Interviewer: The target is a bacterial glyoxalase family protein: MLKKLWCNMMVADVNKAIEFYADVLGFQHVMSVPMGAEEVLFQHDRNKVLVYALIKNGDIELMLQEQKSLRENIPAFADSADISSSAVLYFEVDDLETLAARLKTQCEVVRDLHDTFYGMKEFYVKDLNGYVLGFAQPAAR

The starting minibinder is: GLTIQYNRDGDDIILVFVYHDDDDPDRIVRLHVFRLLRVSDDERRLLRALADAAGETDHDEIAAKLRSRGYDVVFMASTVLR

This is the structural model for those sequences.
Amino acid sequence: MLKKLWCNMMVADVNKAIEFYADVLGFQHVMSVPMGAEEVLFQHDRNKVLVYALIKNGDIELMLQEQKSLRENIPAFADSADISSSAVLYFEVDDLETLAARLKTQCEVVRDLHDTFYGMKEFYVKDLNGYVLGFAQPAAR
Amino acid sequence: GLTIQYNRDGDDIILVFVYHDDDDPDRIVRLHVFRLLRVSDDERRLLRALADAAGETDHDEIAAKLRSRGYDVVFMASTVLR
């Protein structure tokens, strides 16, 4: 039986990814691992090269792992040139129109605000590594 | 080897069990991250609970040991690094 899901995202630069998700989506740094260090960090230190970070927004947790480290861990990724995937991170949100207006100034828009046949209003962007982030809210009638 | 690190976050504690490569202690190979809710400033009590939990490697059993010592524990994450 499955107990919990974590998305472990390959990233080119863990510092920049922490900052992107903090600035764009309000994620908070929980802990990070500097490369070659014996101790973990409980506060983000952008002056260190990081191999891993755990970030959260409410109950949503993301793991960020530097690309060379993750390729070493997962042989299937060893030869991939690209970080991006065919998966979408899809978030339900409360105030989609306000979020979308802000995100348009910070991110590449993949698909602008639209209503779907299944009753959702949606908005899609790319993150700094090319991952597609989708945001949804039940549509008004 | 194992080192246990923690830091206060408001009334809570972020707690990390950090596992090191036996041949290279600067290389972290595995970790478990927990949040302990509403933890008092009694550090001696905490250190005793951590010592009791240090014998376990499964995050469910670590959490159970900490709960048996009176802590309210949230398991946040586990990962393997190489």

Designer: Every structure and outcome here is a computed prediction, with no laboratory measurement behind it.

Interviewer: What does Y6L+S78M do to the starting binder, our reference?

Designer: It is expected to reduce affinity. Binder position 6, in strand 1, only grazes target F42 with either residue, and M78, in strand 4, reaches no more of the target than serine does. The cost may lie elsewhere: binder Q5 loses its hydrogen bond to the target's V40 backbone, and binder H20 leaves target E38.

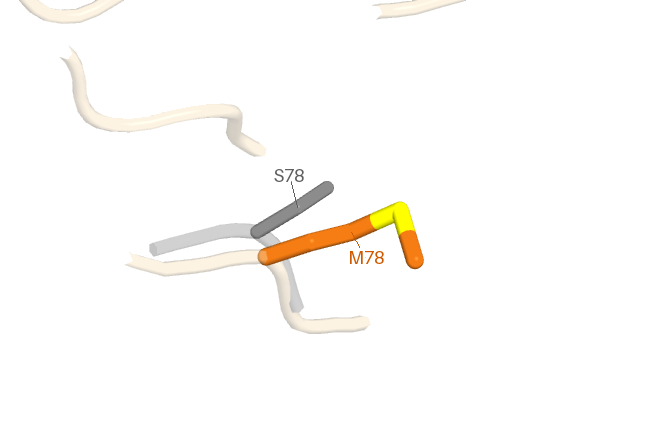
S78M, with the old side chain gray and the new one orange; target residues, blue in these close-ups, are too distant to appear here. These views use one predicted model apiece and draw its polar contacts as dashes; only those that persist from model to model count as bonds in the text.

Interviewer: What about D26R+D60Y?

Designer: Affinity is expected to fall. In a binder loop, R26 packs against target E38, removing a pairing of like charges. But Y60, in helix 2, cannot keep the aspartate's salt bridge to target K3, and binder F75 and M76 lose their backbone hydrogen bonds to target K4. Those losses may outweigh the relief.

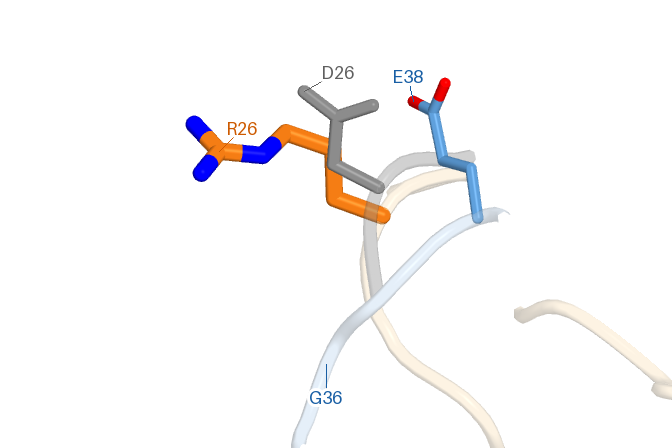
D26R beside target G36 and E38, with the old binder overlaid on the new pose.

Interviewer: And Q5L+R82E?

Designer: This pair is also expected to reduce affinity. Leucine in strand 1 packs on target V40 and F42, but has no amide to hydrogen-bond with the V40 backbone. At the binder's tail, E82 barely reaches target N73, where R82 has both packing and a backbone hydrogen bond. Either loss could matter.

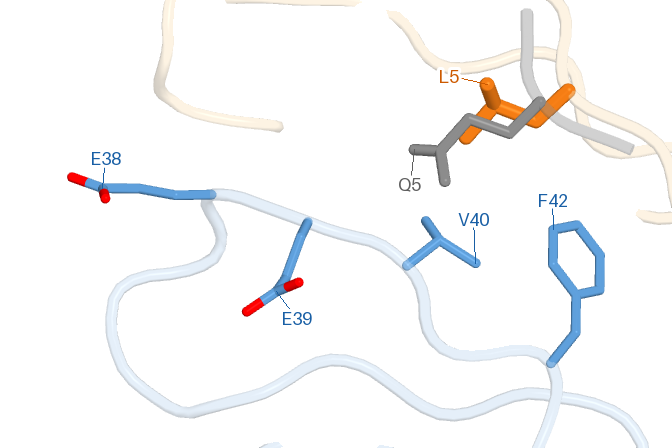
Q5L with target E38, E39, V40 and F42.

Interviewer: How does Y6F+L81M fare?

Designer: Predicted affinity is essentially unchanged, so the reference stays. Binder F6 skims target F42 as tyrosine does, and M81, in the final loop, covers target V33 and Y52 as leucine does. Both substitutions keep a similar size and character, which probably explains the tolerance.

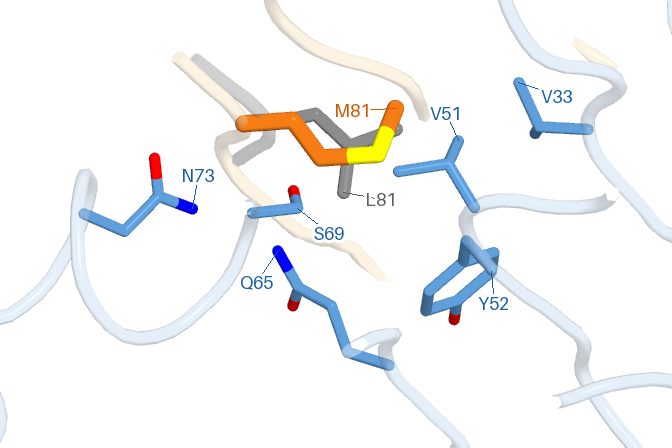
L81M among target residues including V33, V51 and Y52.

Interviewer: What happens with Q5N+V18L?

Designer: Weaker binding is predicted. The shorter binder N5 retains the hydrogen bond to target V40, and L18, in strand 2, still packs on that same valine. Binder L31 loses contact with target M31, but the contacts offer no clear explanation.

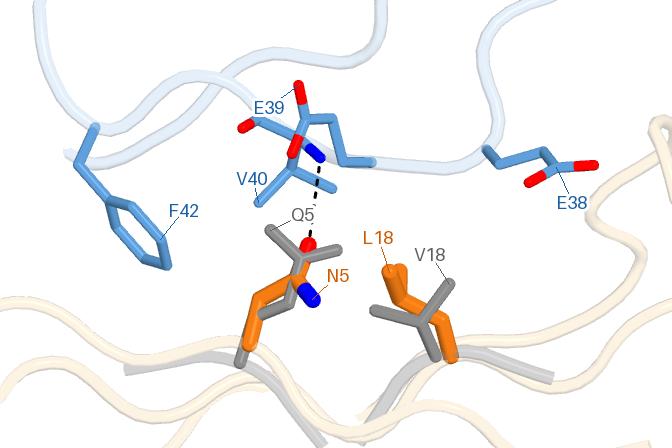
Q5N and V18L with target E38, E39, V40 and F42.

Interviewer: What comes of D26S+V80D?

Designer: It is expected to enhance affinity, and becomes the reference. Binder S26 sits lightly against target G36, A37 and E38, with no negative charge facing the glutamate. Position 80, in strand 4, keeps its backbone hydrogen bond to target N73, and binder L31 gains packing on target Y52. Reduced repulsion may help, though neither substitution is seen alone.

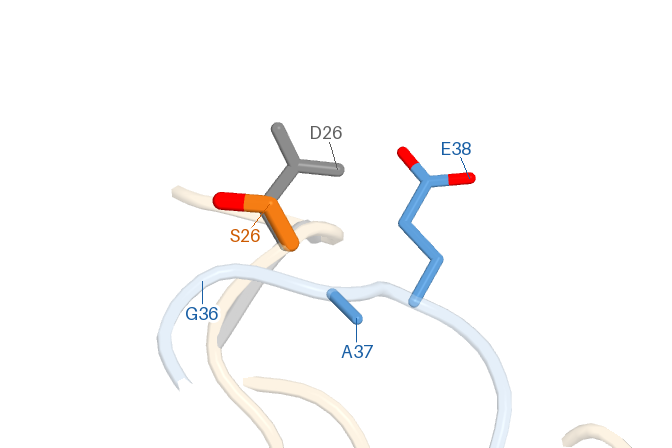
D26S beside target G36, A37 and E38.

Interviewer: How about L37Y+M76I?

Designer: The prediction is a loss of affinity. Binder loop position 37 makes no lasting target contact either way. In strand 4, I76 keeps the backbone hydrogen bonds to target K4 and W6 but loses methionine's packing on target V30. In this arrangement, the shorter, branched side chain may lack the reach.

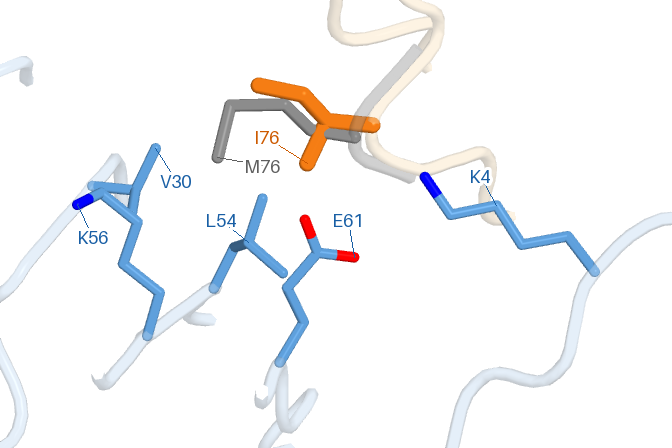
M76I with target K4, V30, L54, K56 and E61.

Interviewer: What does H20R+A77H do?

Designer: It is expected to reduce affinity, and the binder shifts. R20, in strand 2, hydrogen-bonds to the target backbone at G36 and E38. H77, in strand 4, trades alanine's contacts with target W6 and L54 for Y52, M63 and a hydrogen bond to Q65. Meanwhile binder I14 and V16 both leave target F42, so the new polar contacts may come at the expense of hydrophobic packing.

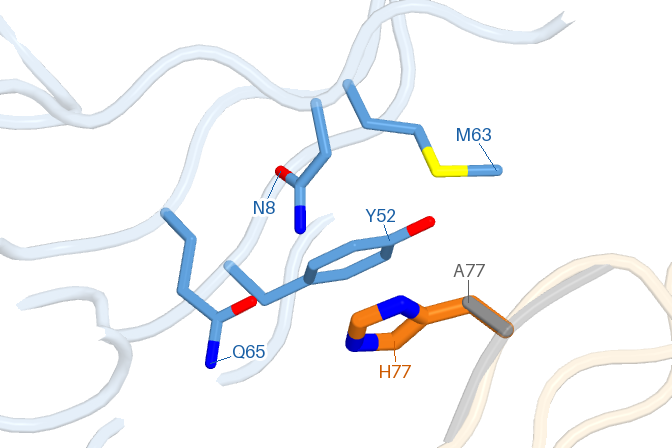
A77H with target N8, Y52, M63 and Q65, the old binder overlaid on the new pose.

Interviewer: And D60S+D80L?

Designer: Lower affinity is expected. Binder S60 gives up the salt bridge to target K3, while L80 preserves the backbone hydrogen bond to target N73. Both replacements of D60 lose that bridge and fare worse, suggesting it helps in this pose, though each has a companion substitution.

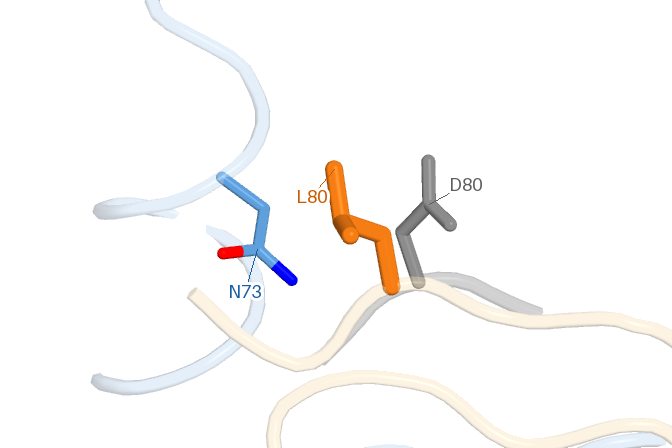
D80L next to target N73.

Interviewer: What is the outcome for V33I+A77H?

Designer: It is expected to reduce affinity. Binder I33, in strand 3, keeps target M31 and swaps L54 for Y52. H77 again meets target Y52, M63 and Q65. Binder D9 gains a salt bridge to target K56, but the K3 bridge goes, along with contacts from binder F75 and M76 to target W6. The larger residues may unsettle that end of strand 4.

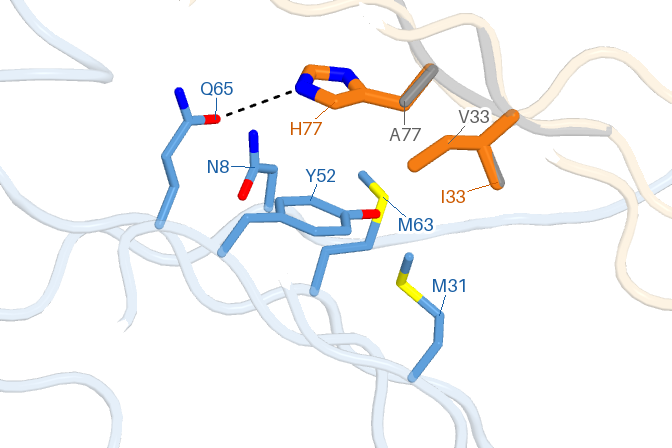
A77H and V33I with target N8, M31, Y52, M63 and Q65, the old binder overlaid on the new pose.

Interviewer: What about M76I+T79L?

Designer: A gain in affinity is expected, making this the reference. Binder I76 now packs on target W6 and L54 instead of making backbone hydrogen bonds. L79, also in strand 4, offers target Y52 a larger nonpolar surface than threonine. Binder D9 pairs with target K56, although binder V33 loses its packing. Since M76I fares worse alongside L37Y, the benefit may depend on L79 and a reseating of the strand.

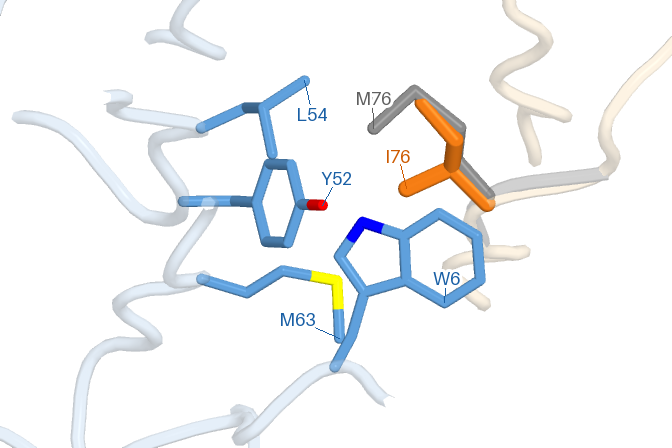
M76I with target W6, Y52, L54 and M63, the old binder overlaid on the new pose.

Interviewer: How does Q5E+V16A compare?

Designer: Affinity is predicted to drop. Binder E5 keeps the hydrogen bond to target V40 but brings a negative charge close to target E39. In strand 2, A16 is too small to maintain valine's packing on target V40 and F42. Repulsion and lost hydrophobic contact could both contribute.

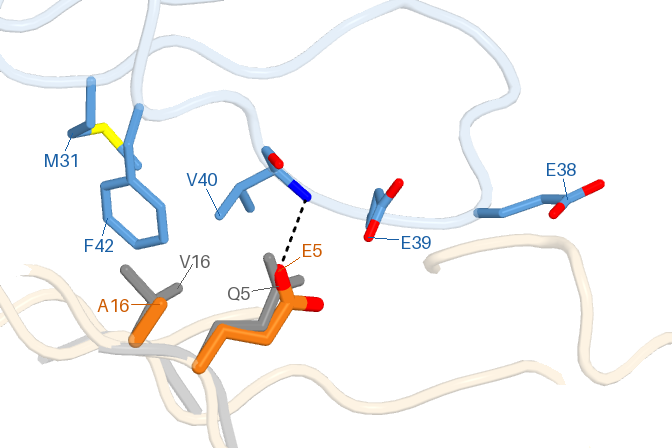
Q5E and V16A with target M31, E38, E39, V40 and F42.

Interviewer: And Q5E+I76T?

Designer: This variant is expected to reduce affinity sharply. Binder E5 now retains only target F42, losing E39, V40 and the hydrogen bond, and binder H20 leaves target E38. T76 still contacts target W6 and L54, but puts a hydroxyl against nonpolar side chains. Two separate patches are probably weakened at once.

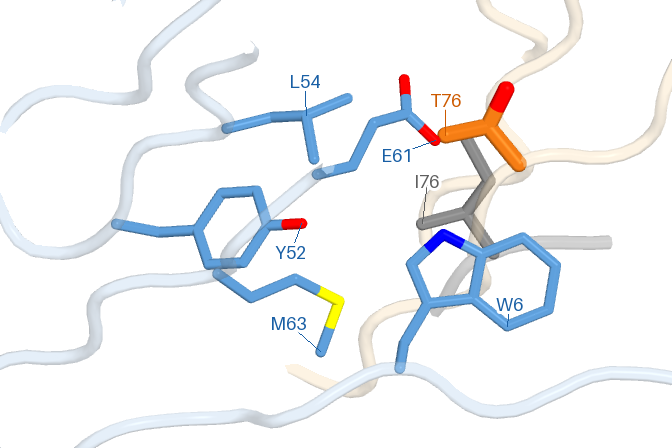
I76T with target W6, Y52, L54, E61 and M63.

Interviewer: What does Q5V+P25Q give?

Designer: It should bind less tightly, according to the prediction. Like leucine, binder V5 packs on target V40 and F42 without glutamine's hydrogen bond. In the binder loop, Q25 loses proline's faint contact with target E38, and H20 also comes away from it. Hydrophobic contact alone seems insufficient at position 5, though the loop substitution may share the cost.

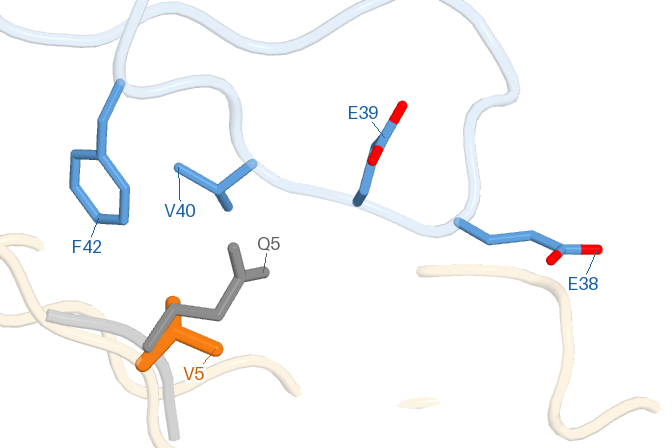
Q5V with target E38, E39, V40 and F42.

Interviewer: What happens with S26E+A77V?

Designer: No real change in affinity is expected, and the reference stands. Binder E26 packs on target E38 and forms a backbone hydrogen bond with A37. V77 packs on target Y52 and M63, which alanine now only brushes. The added contacts bring no net gain, but they suggest that position 26 can tolerate an acid, perhaps because glutamate's length lets the charge point away.

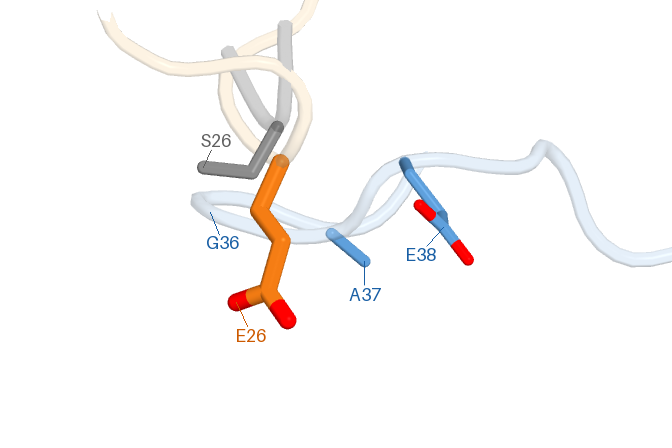
S26E beside target G36, A37 and E38.

Interviewer: How about Q5R+L79N?

Designer: A large loss of affinity is expected. Binder R5 keeps the hydrogen bond to target V40 but no longer packs on E39 or V40. N79 stays against target Y52 and hydrogen-bonds to Q65. Binder D9 and R35 lose their salt bridges to target K56 and E61, while the older K3 bridge and W6 backbone bond return. Strand 4 seems to slip back toward its earlier arrangement.

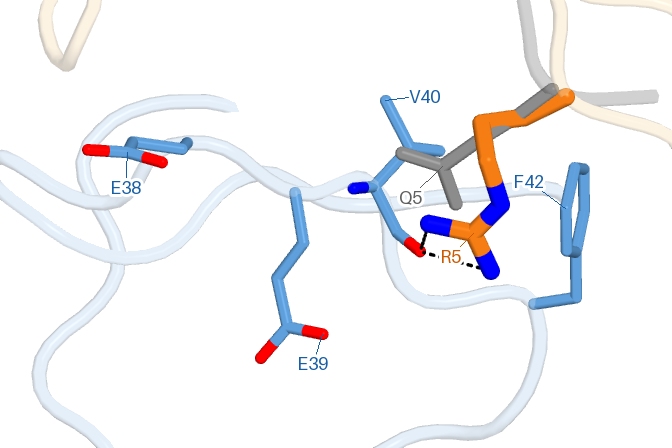
Q5R with target E38, E39, V40 and F42.

Interviewer: And D9N+I28F?

Designer: The pair is expected to reduce affinity. Neutral N9, in the binder's first strand, cannot form the salt bridge to target K56. In the loop, F28 adds target V33 and V40 to isoleucine's contacts with A37, E38 and E39. The broader contact may fail to repay the lost bridge, or the ring may itself fit poorly.

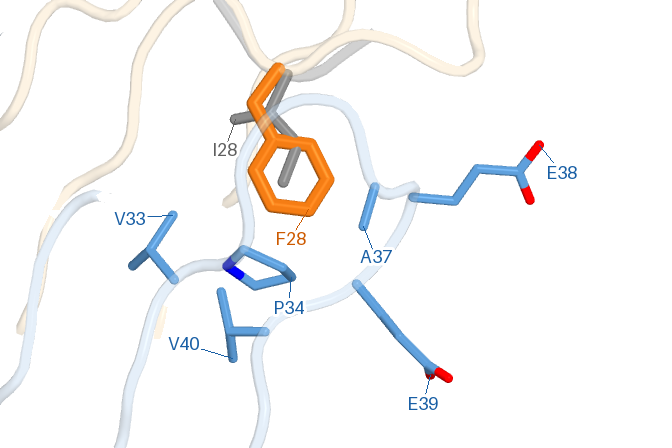
I28F with target V33, P34 and A37 through V40.

Interviewer: What is the result for L79Q+D80S?

Designer: Predicted affinity falls steeply. Binder S80 keeps the backbone hydrogen bond to target N73. Q79 packs on target Y52 and M63 and bonds to Q65, yet the bridges to target K56 and E61 vanish again as the older contacts return. Two amides at position 79, with different companions, give the same pattern, which suggests that leucine helps hold the favored arrangement.

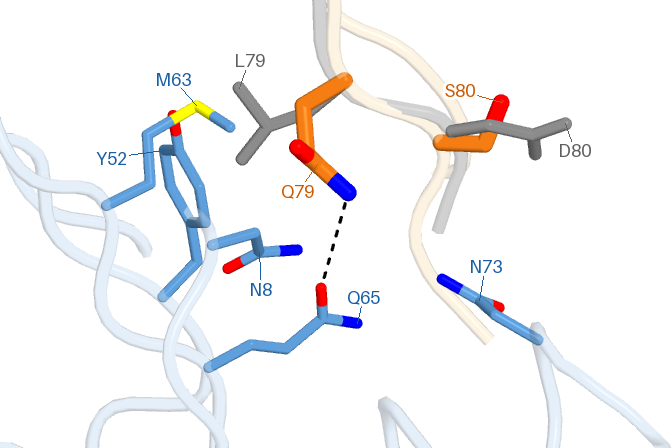
L79Q and D80S with target N8, Y52, M63, Q65 and N73, the old binder overlaid on the new pose.

Interviewer: What does V33I+A77H do on the current reference?

Designer: Here it is expected to enhance affinity, and it is carried forward. In the reference, binder V33 hardly reaches target M31, and A77 hardly reaches Y52 and M63. Now I33 packs on M31 and Y52, and H77 on Y52 and M63, without bonding to Q65. The same pair fares worse before M76I+T79L, so those substitutions apparently leave room that larger side chains can fill.

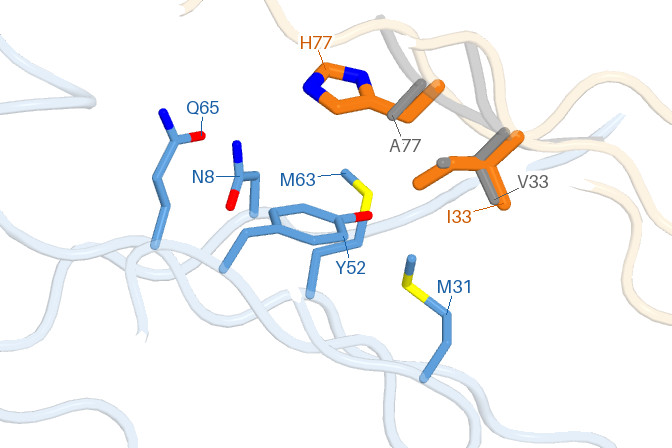
A77H and V33I with target N8, M31, Y52, M63 and Q65.

Interviewer: Which design is best overall?

Designer: That last variant, carrying D26S+V33I+M76I+A77H+T79L+V80D. It has a confidently modelled interface and is expected to bind far more strongly than the starting design.

Its sequence is: GLTIQYNRDGDDIILVFVYHDDDDPSRIVRLHIFRLLRVSDDERRLLRALADAAGETDHDEIAAKLRSRGYDVVFIHSLDLR

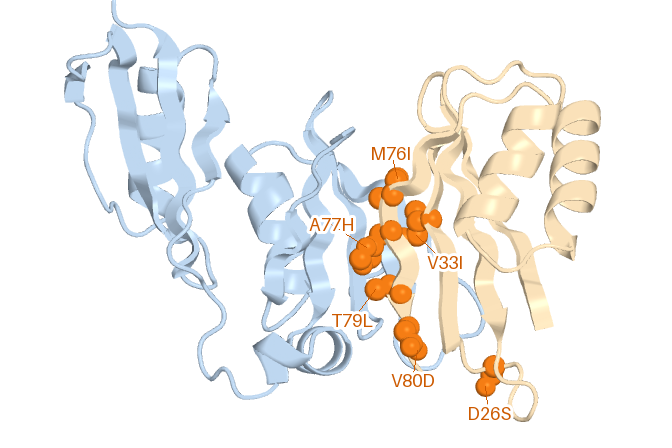
The final complex, with the target pale blue, the binder pale orange and the substituted side chains as orange spheres.

Interviewer: So what does this target want from a binder?

Designer: The predictions favor covering two largely hydrophobic patches, though paired substitutions leave individual credit uncertain. At target V40 and F42, they favor nonpolar residues such as binder I14 and V16, with glutamine at position 5 supplying both packing and a hydrogen bond to the V40 backbone. Across target W6, M31, Y52, L54 and M63, they favor binder I76 and L79, with the bulk of I33 and H77 added once those are in place.

Around these patches, the favored design pairs binder D9 with target K56 and binder R35 with target E61, and sets binder H20 and a small, neutral S26 against target E38. Position 80 bonds to target N73 through its backbone with every side chain tried.

The predictions argue against replacing Q5, shrinking V16, neutralizing D9, or putting polar residues at 76 and 79. They also caution against chasing a hydrogen bond to target Q65, since every variant that gains one gives up other contacts and is expected to bind more weakly.